# Edits to a helical minibinder against 6-carboxy-5,6,7,8-tetrahydropterin synthase

The starting design was a 66-residue minibinder modelled against bacterial 6-carboxy-5,6,7,8-tetrahydropterin synthase, with two helices meeting the target's strands and neighbouring loops. All structures and outcomes here were computed, so experiments might show different binding effects.

Target sequence: MFRVTVTKSFSAAHALKIGGKCEDLHGHNFKVDVTVEGRKLSPEGLLIDFRDLKKWTVEVLDELDHKYLNELAPFSGDCATSERVARFIFESLAARMKGHAARIAEVTVWESDNARVSYTGETR

Starting binder sequence: GDYEFIDRFAKERMKKYGFDKKDPKDVAGVFGIVKDAYEEYLENGDEEKFKKDADRALREFKRKRR

Modelled complex:
């Protein structure tokens, strides 16, 4: 099984729960690791073209970048936690990769140098 | 790290230019602008260009936030 990872970032505002309410507004730079996996290589020996994976990742992150996450449709009615952000990115990339031999294996969202959340999908 | 630098720089510039830390649009815009300039800095290593570009974009953003 081969795994390929790209790293990109975006910055956004979000509010997290304090005492059960979404009220602690702050800005964050989110570092995002996107990992795809698969067993088959192209005739050129590639699991996936890094340029394609980077492009799709940037396209998904552009939906979040410079935004207030809590007001965006995927998060409306809920606090935009790093868990929900990771799941949104995973699902968005999975949809873009339908029909590709490789698949999204994991999305990791870093809240800081020392804290990260990873999502690997519902079923592997 | 990069997280700490962007956070500190953005918060300081929010105060300097009078952005409202309780306004989600101000917060998102400032952090986005600083991150964009920082990514160019990582490629070229020019700290003075980073500060100049970030501050120019922040002043422009502030002007549009009526």
């Amino acid at each position: 099984m081969f795994r390929v990872t790209v790293t990109k970032s975006f910055s956004a505002a979000h509010a997290l729960k304090i005492g059960g309410k979404c009220e602690d507004l702050h800005g964050h730079n989110f570092k995002v690791d996107v990992t795809v996996e698969g067993r088959k290589l192209s005739p050129e020996g590639l699991l996936i073209d890094f340029r394609d994976l980077k492009k799709w990742t940037v396209e998904v992150l552009d939906e979040l970048d410079h935004k207030y996450l809590n007001e965006l449709a995927p998060f409306s009615g809920d606090c935009a936690t790093s868990e929900r952000v990771a799941r949104f990115i995973f699902e968005s990339l999975a949809a873009r990769m339908k029909g590709h031999a490789a698949r999204i294996a994991e999305v990791t969202v870093w809240e800081s140098d020392n804290a990260r959340v990873s999502y690997t999908g519902e079923t592997r | 790290g990069d997280y700490e630098f962007i956070d500190r720089f953005a918060k300081e510039r929010m105060k300097k230019y009078g952005f409202d830390k309780k306004d989600p649009k101000d917060v998102a815009g400032v952090f986005g602008i600083v991150k964009d300039a920082y990514e160019e800095y990582l490629e070229n290593g020019d700290e003075e260009k980073f500060k100049k570009d970030a501050d120019r974009a922040l002043r422009e953003f502030k002007r549009k936030r009526r």

On the binder's first helix, Tyr3 lay against target Asn29, Glu111 and Ser112, and Ile6 also met Asn29. The second helix supplied most of the interface. Its Pro24 and Val27 flanked target Leu25, Ala28 rested on target His66 and Lys67, and Phe31 covered target Gly27 and His28. Binder Gly32 and Asp36 hydrogen-bonded to target His66, Lys35 formed a salt bridge with target Asp65, and Glu39 hydrogen-bonded to target Ser9.

Each variant was made from, and compared with, the reference, meaning the best design up to that point. Edits always refer to binder positions.

1. A28D was expected to hurt binding severely. The methyl group of binder Ala28, on the second helix, had fitted against target His66 and Lys67, whereas the aspartate variant could not be placed reliably. A larger, charged group was probably hard to accommodate there, even with a lysine nearby. The edit was dropped.

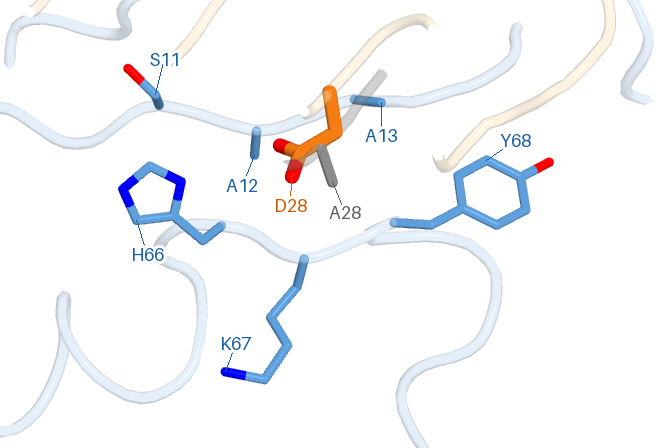
A28D near target His66 and Lys67, with the old side chain in gray, the new one in orange and target residues in blue. The close-ups each come from a single predicted structure, whose polar contacts are dashed; the text counts only contacts that most of the models share.

2. K25R and A28N together were also expected to hurt badly. Binder Lys25 had only grazed target Glu71, while Ala28 sat within the interface. Again no dependable pose emerged. A neutral amide at position 28 might have fitted as poorly as the acid, although the arginine could have contributed. The starting design remained the reference.

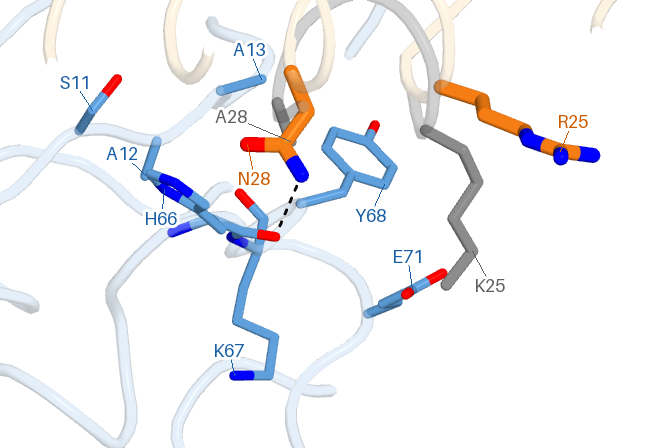
A28N and K25R with target His66, Lys67 and Glu71.

3. D36N was expected to hurt. Binder Asp36, on the second helix, had hydrogen-bonded to target His66 while lying near the like charge of target Asp65. Asparagine removed that charge, yet left the binder's placement uncertain. The carboxylate's value as a partner for histidine may have outweighed the repulsion, and Asp36 stayed.

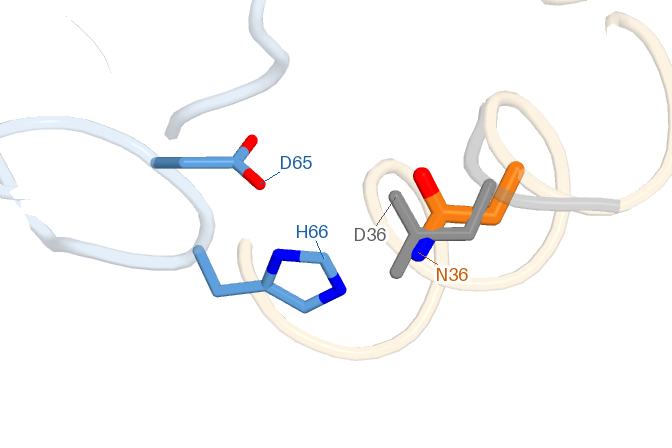
D36N beside target Asp65 and His66.

4. G1S was expected to help. At the binder's N-terminus, glycine had made only marginal contact with target Asp113, in a loop. Serine formed a hydrogen bond to it, a plausible source of the gain, since a small hydroxyl suits a carboxylate and needs little room. This variant became the reference.

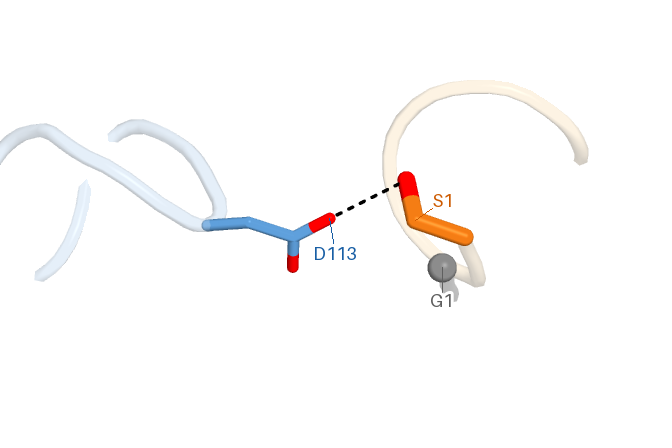
G1S next to target Asp113.

5. With I33E, the expectation was that binding would be helped. Isoleucine at this second-helix position had scarcely reached target His66, but the longer glutamate lay against it. Binder Phe31 also gained a backbone hydrogen bond with target Ser11. A flexible polar side chain seemed to suit the histidine and may have seated the helix better. The edit was carried forward.

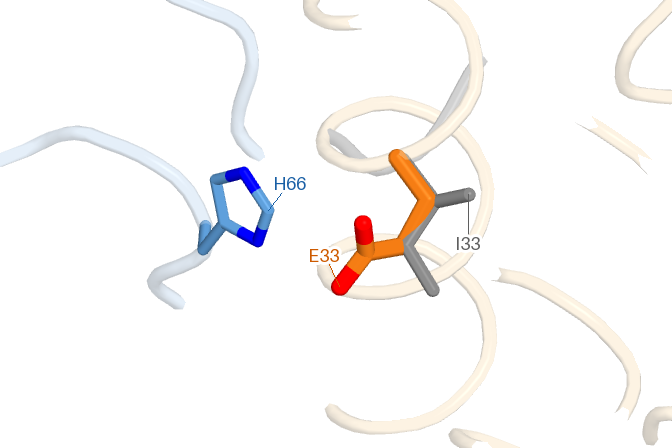
I33E alongside target His66.

6. The paired edits Y3F and F31Y were expected to help. Binder position 3 lost a hydroxyl but stayed against target Asn29, Lys31 and the stretch from Trp110 to Asp113. Position 31 gained one and kept its packing on target Gly27 and His28 and its backbone bond with Ser11. The only addition was binder Glu4 approaching the like-charged target Asp113, so the contacts did not explain the gain. Both edits entered the reference, with neither separately credited.

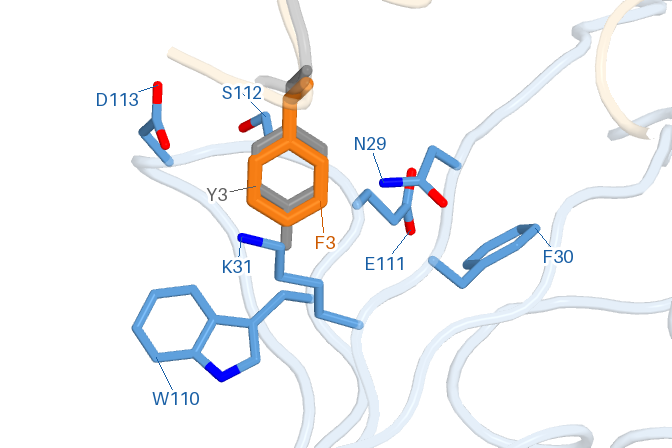
Y3F among target Asn29, Lys31, Trp110, Glu111, Ser112 and Asp113.

7. S1Y was expected to hurt. The binder's first residue gave up its hydrogen bond to target Asp113, and the ring lay against target Ser9 and Lys31 instead. Binder Phe3 lost target Asn29, Tyr31 picked it up, and Glu4 moved away from target Asp113. The bulky ring appeared to shift the pose without making up for the lost bond, so Ser1 was retained.

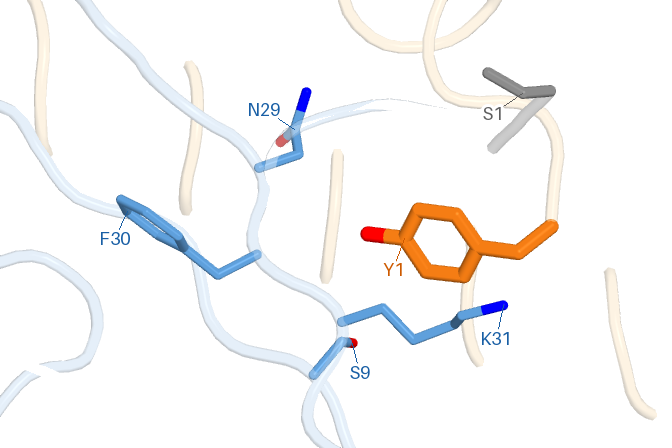
S1Y with target Ser9, Asn29 and Lys31, the old binder laid onto the new pose.

8. K21R combined with P24Y was expected to hurt as well. In the binder's loop, Arg21 only brushed target Leu25, as lysine had. Tyr24 met target Leu25 and Tyr68, just as proline had. These unchanged partners left the loss unexplained, although proline often stabilizes the start of a helix, a role tyrosine fills less well. Neither edit was kept.

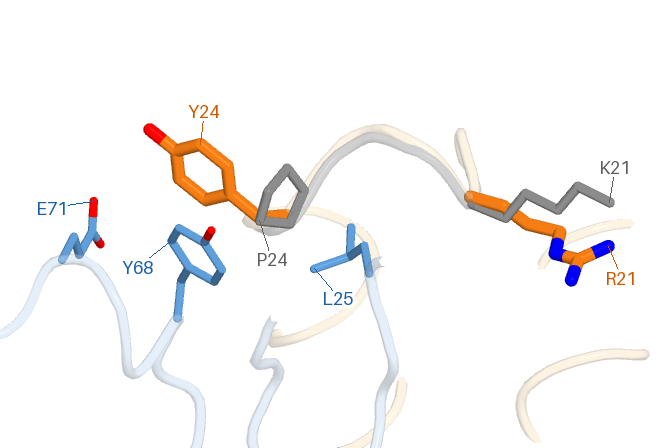
P24Y and K21R near target Leu25, Tyr68 and Glu71.

9. E4D and K35G, made together, were expected to help. Binder Asp4, on the first helix, remained near the like charge of target Asp113. On the second helix, Lys35 had packed against target Phe10 and Ser11 and formed the salt bridge with Asp65, whereas glycine merely skimmed target Ser11 and Asn29. Binder Phe3 also lost target Asn29. Removing the lysine may have let the helix settle against the strands, but the shorter acid could also have mattered. The pair became the new reference.

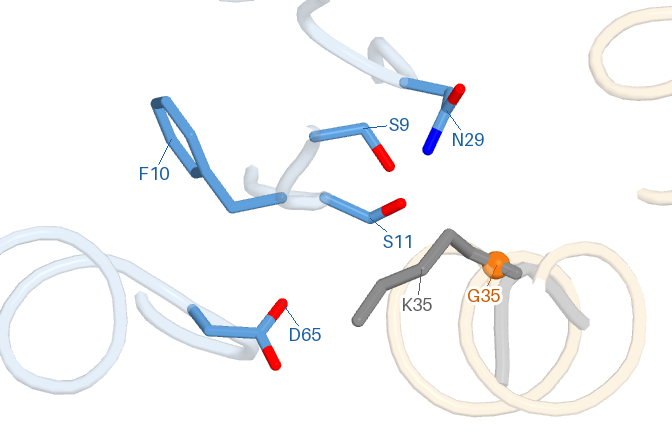
K35G facing target Phe10, Ser11, Asn29 and Asp65.

10. G35F was expected to hurt. The new ring filled the space beside target Ser9 and Asn29, where glycine had made little contact. However, binder Tyr31 lost its backbone bond with target Ser11, and Glu33 came away from target His66. The added bulk probably disturbed the seating of the helix, and Gly35 stayed.

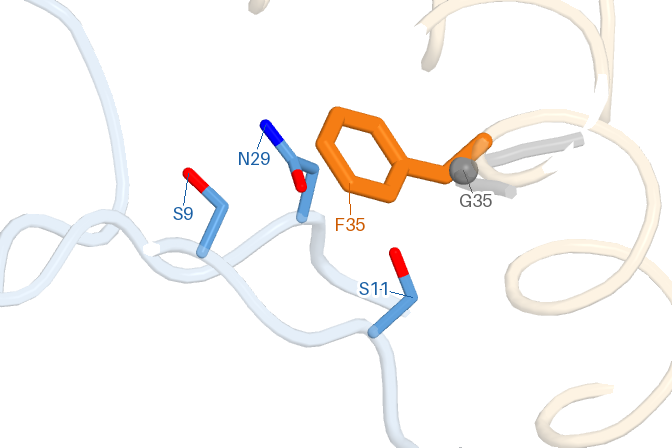
G35F against target Ser9, Ser11 and Asn29.

11. For Y31F with G32A, the expected effect was to hurt binding. Binder Phe31 kept the tyrosine's contacts with target Ser11, Gly27 and His28. At position 32, the backbone hydrogen bond to target His66 gave way to side-chain packing. Binder Glu33 lost that histidine, while Ala28 gained target Ala13. Even a methyl group may have crowded the histidine, though the missing hydroxyl could have shared the blame. Both edits were discarded.

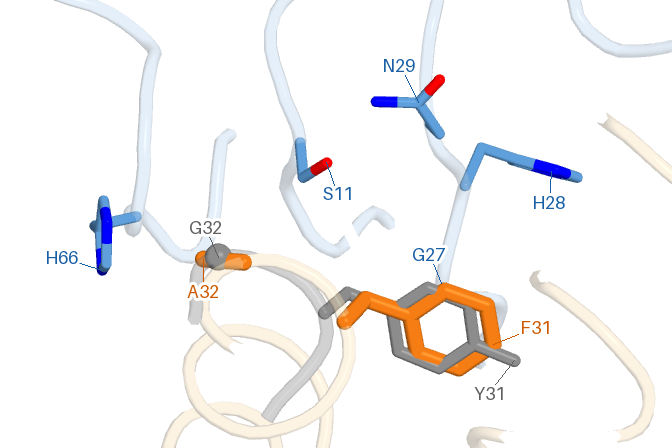
Y31F and G32A with target Ser11, Gly27, His28 and His66.

12. V27I and A28R were jointly expected to hurt. Binder Ile27 met target Ala13 and Leu25, as valine had. Ala28 had by then rested only on target Lys67, while arginine also reached His66 and Tyr68 and hydrogen-bonded to the His66 backbone. Binder Glu33, however, lost its contact with that histidine. The result fitted a preference for a small residue at position 28, although neither edit was isolated. The reference was unchanged.

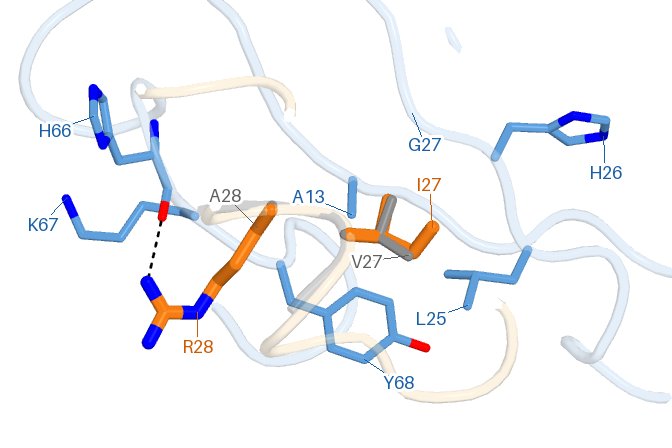
A28R and V27I with target Ala13, Leu25, His66, Lys67 and Tyr68.

13. G32E was expected to hurt heavily. Glutamate pressed against target His66 in place of the glycine's backbone bond and brought a negative charge close to target Asp65. Binder Ala28 lost target Lys67, Glu33 lost its packing on target His66, and Asp36 lost its hydrogen bond to it. Crowding, perhaps compounded by repulsion, seemed to disrupt the hold on this loop. The edit was rejected.

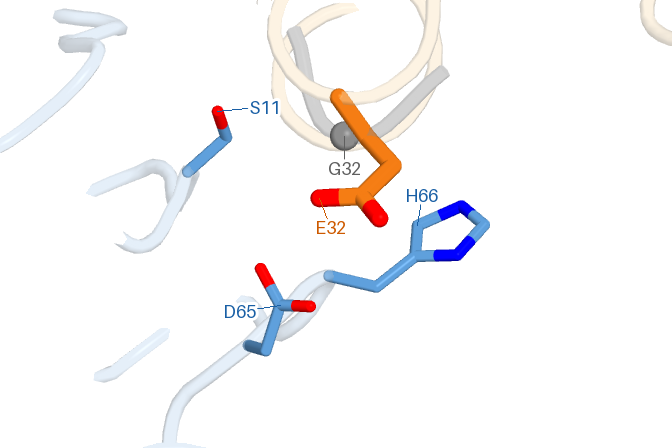
G32E near target Ser11, Asp65 and His66.

14. D4F with V27M was expected to make little difference. Binder Phe4 removed the like-charge pairing with target Asp113 but found no lasting contact. Met27 kept the valine's partners, target Ala13 and Leu25, and extended to target Gly27. Either both positions were tolerant or the effects cancelled. The reference stood.

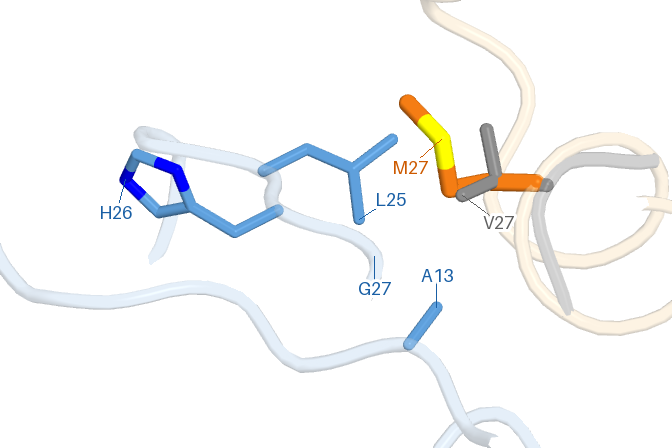
V27M against target Ala13, Leu25 and Gly27.

15. G32T was expected to hurt by a wide margin. Threonine packed against target His66 and hydrogen-bonded to the backbone of target Ser11, and binder Ala28 gained target Ala12. Yet the links to target His66 from the position 32 backbone, Glu33 and Asp36 disappeared. Because an uncharged residue did this too, lack of space was the likeliest common problem at position 32. Glycine was kept.

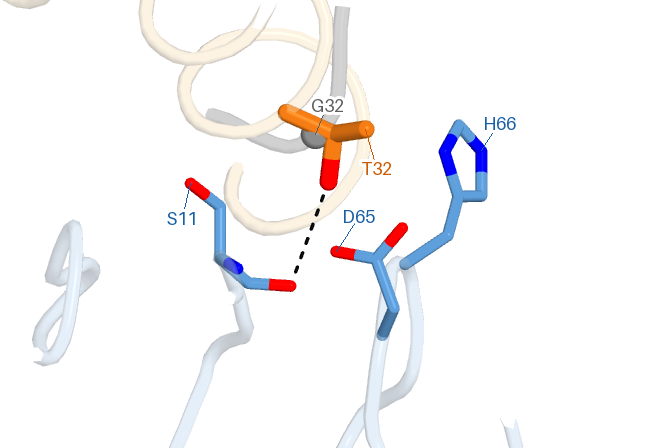
G32T with target Ser11, Asp65 and His66.

16. Together, I6L and Y31S were expected to hurt. Binder Leu6 lay against target Asn29, as isoleucine had. Ser31 preserved the backbone bond with target Ser11 but no longer covered target Gly27 and His28. A glycine leaves a strand's surface open to a flat ring, so losing that ring was the more probable cause. Neither edit was adopted.

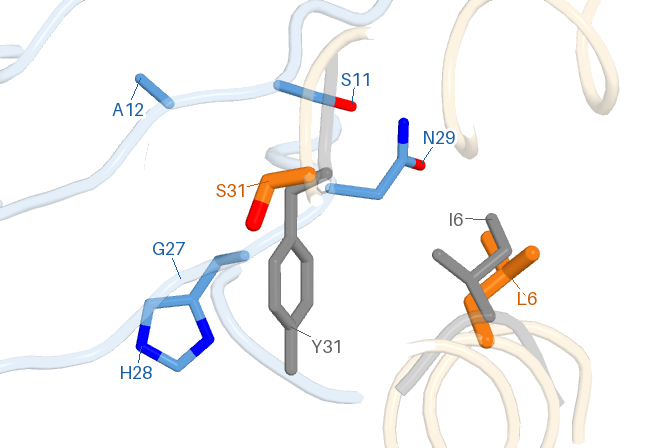
Y31S and I6L near target Ser11, Gly27, His28 and Asn29.

17. F3M and E33D were expected to leave binding about the same. Binder Met3 kept the phenylalanine's contacts with target Lys31 and Trp110 to Asp113, and Ser1 gained packing on target Asp113. Asp33 replaced the glutamate's packing on target His66 with backbone and side-chain hydrogen bonds, while binder Asp36 lost its own bond there. One acid apparently took over from the other, and the reference was retained.

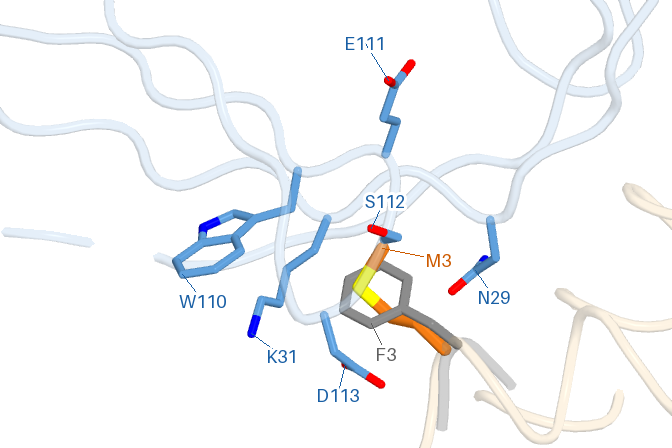
F3M among target Lys31, Trp110, Glu111, Ser112 and Asp113.

18. E33I with G35N was expected to hurt greatly. The restored binder Ile33 again hardly reached target His66. Asn35 packed against target Ser11, more closely than glycine had, but binder Tyr31 lost its backbone bond with that serine, while Phe3 regained target Asn29. The pair reversed an earlier favorable edit and refilled position 35, so both may have contributed. Neither was kept.

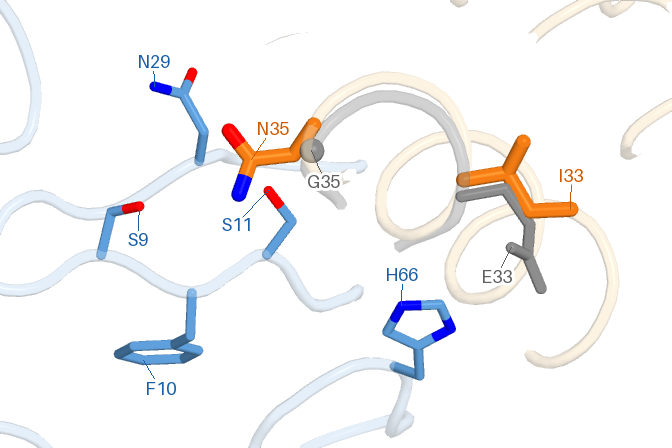
G35N and E33I with target Ser11, Asn29 and His66.

The best design overall was variant 9, which carried G1S, Y3F, E4D, F31Y, I33E and K35G. It was predicted to bind far better than the starting design, and its interface was modelled with confidence.

Final binder sequence: SDFDFIDRFAKERMKKYGFDKKDPKDVAGVYGEVGDAYEEYLENGDEEKFKKDADRALREFKRKRR

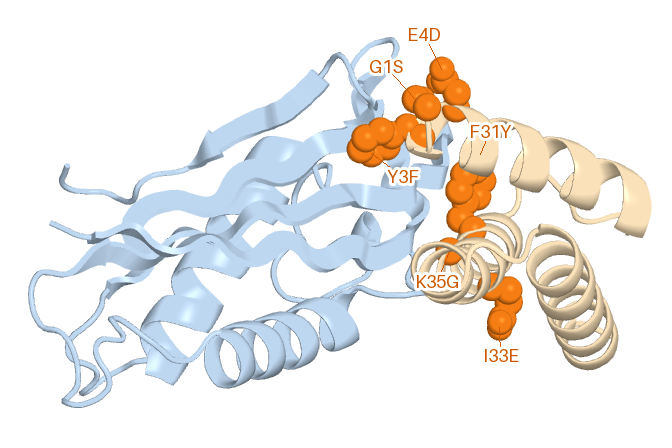
The final complex, with the target in pale blue, the binder in pale orange and side chains that differ from the start as orange spheres.

Against this target, the predictions favored a helix lying close to both the loop around target His66 and the strand bearing target Ser11. That meant glycine at binder position 32, alanine at 28 and glycine at 35, with acidic side chains at 33 and 36 to engage the histidine. They also favored an aromatic ring at binder position 31 over target Gly27 and His28, and a serine at position 1 for target Asp113. Nonpolar side chains completed the interface: phenylalanine or methionine at position 3 by target Trp110, Ile6 on target Asn29, and Pro24 with valine or methionine at 27 around target Leu25.

The predictions disfavored any side chain tried at binder position 32, larger residues at 28, bulk at 1 or 35, and neutralizing Asp36, though some of this evidence came from paired edits. New contacts did not compensate when they came at the expense of the hold on target His66 or Ser11.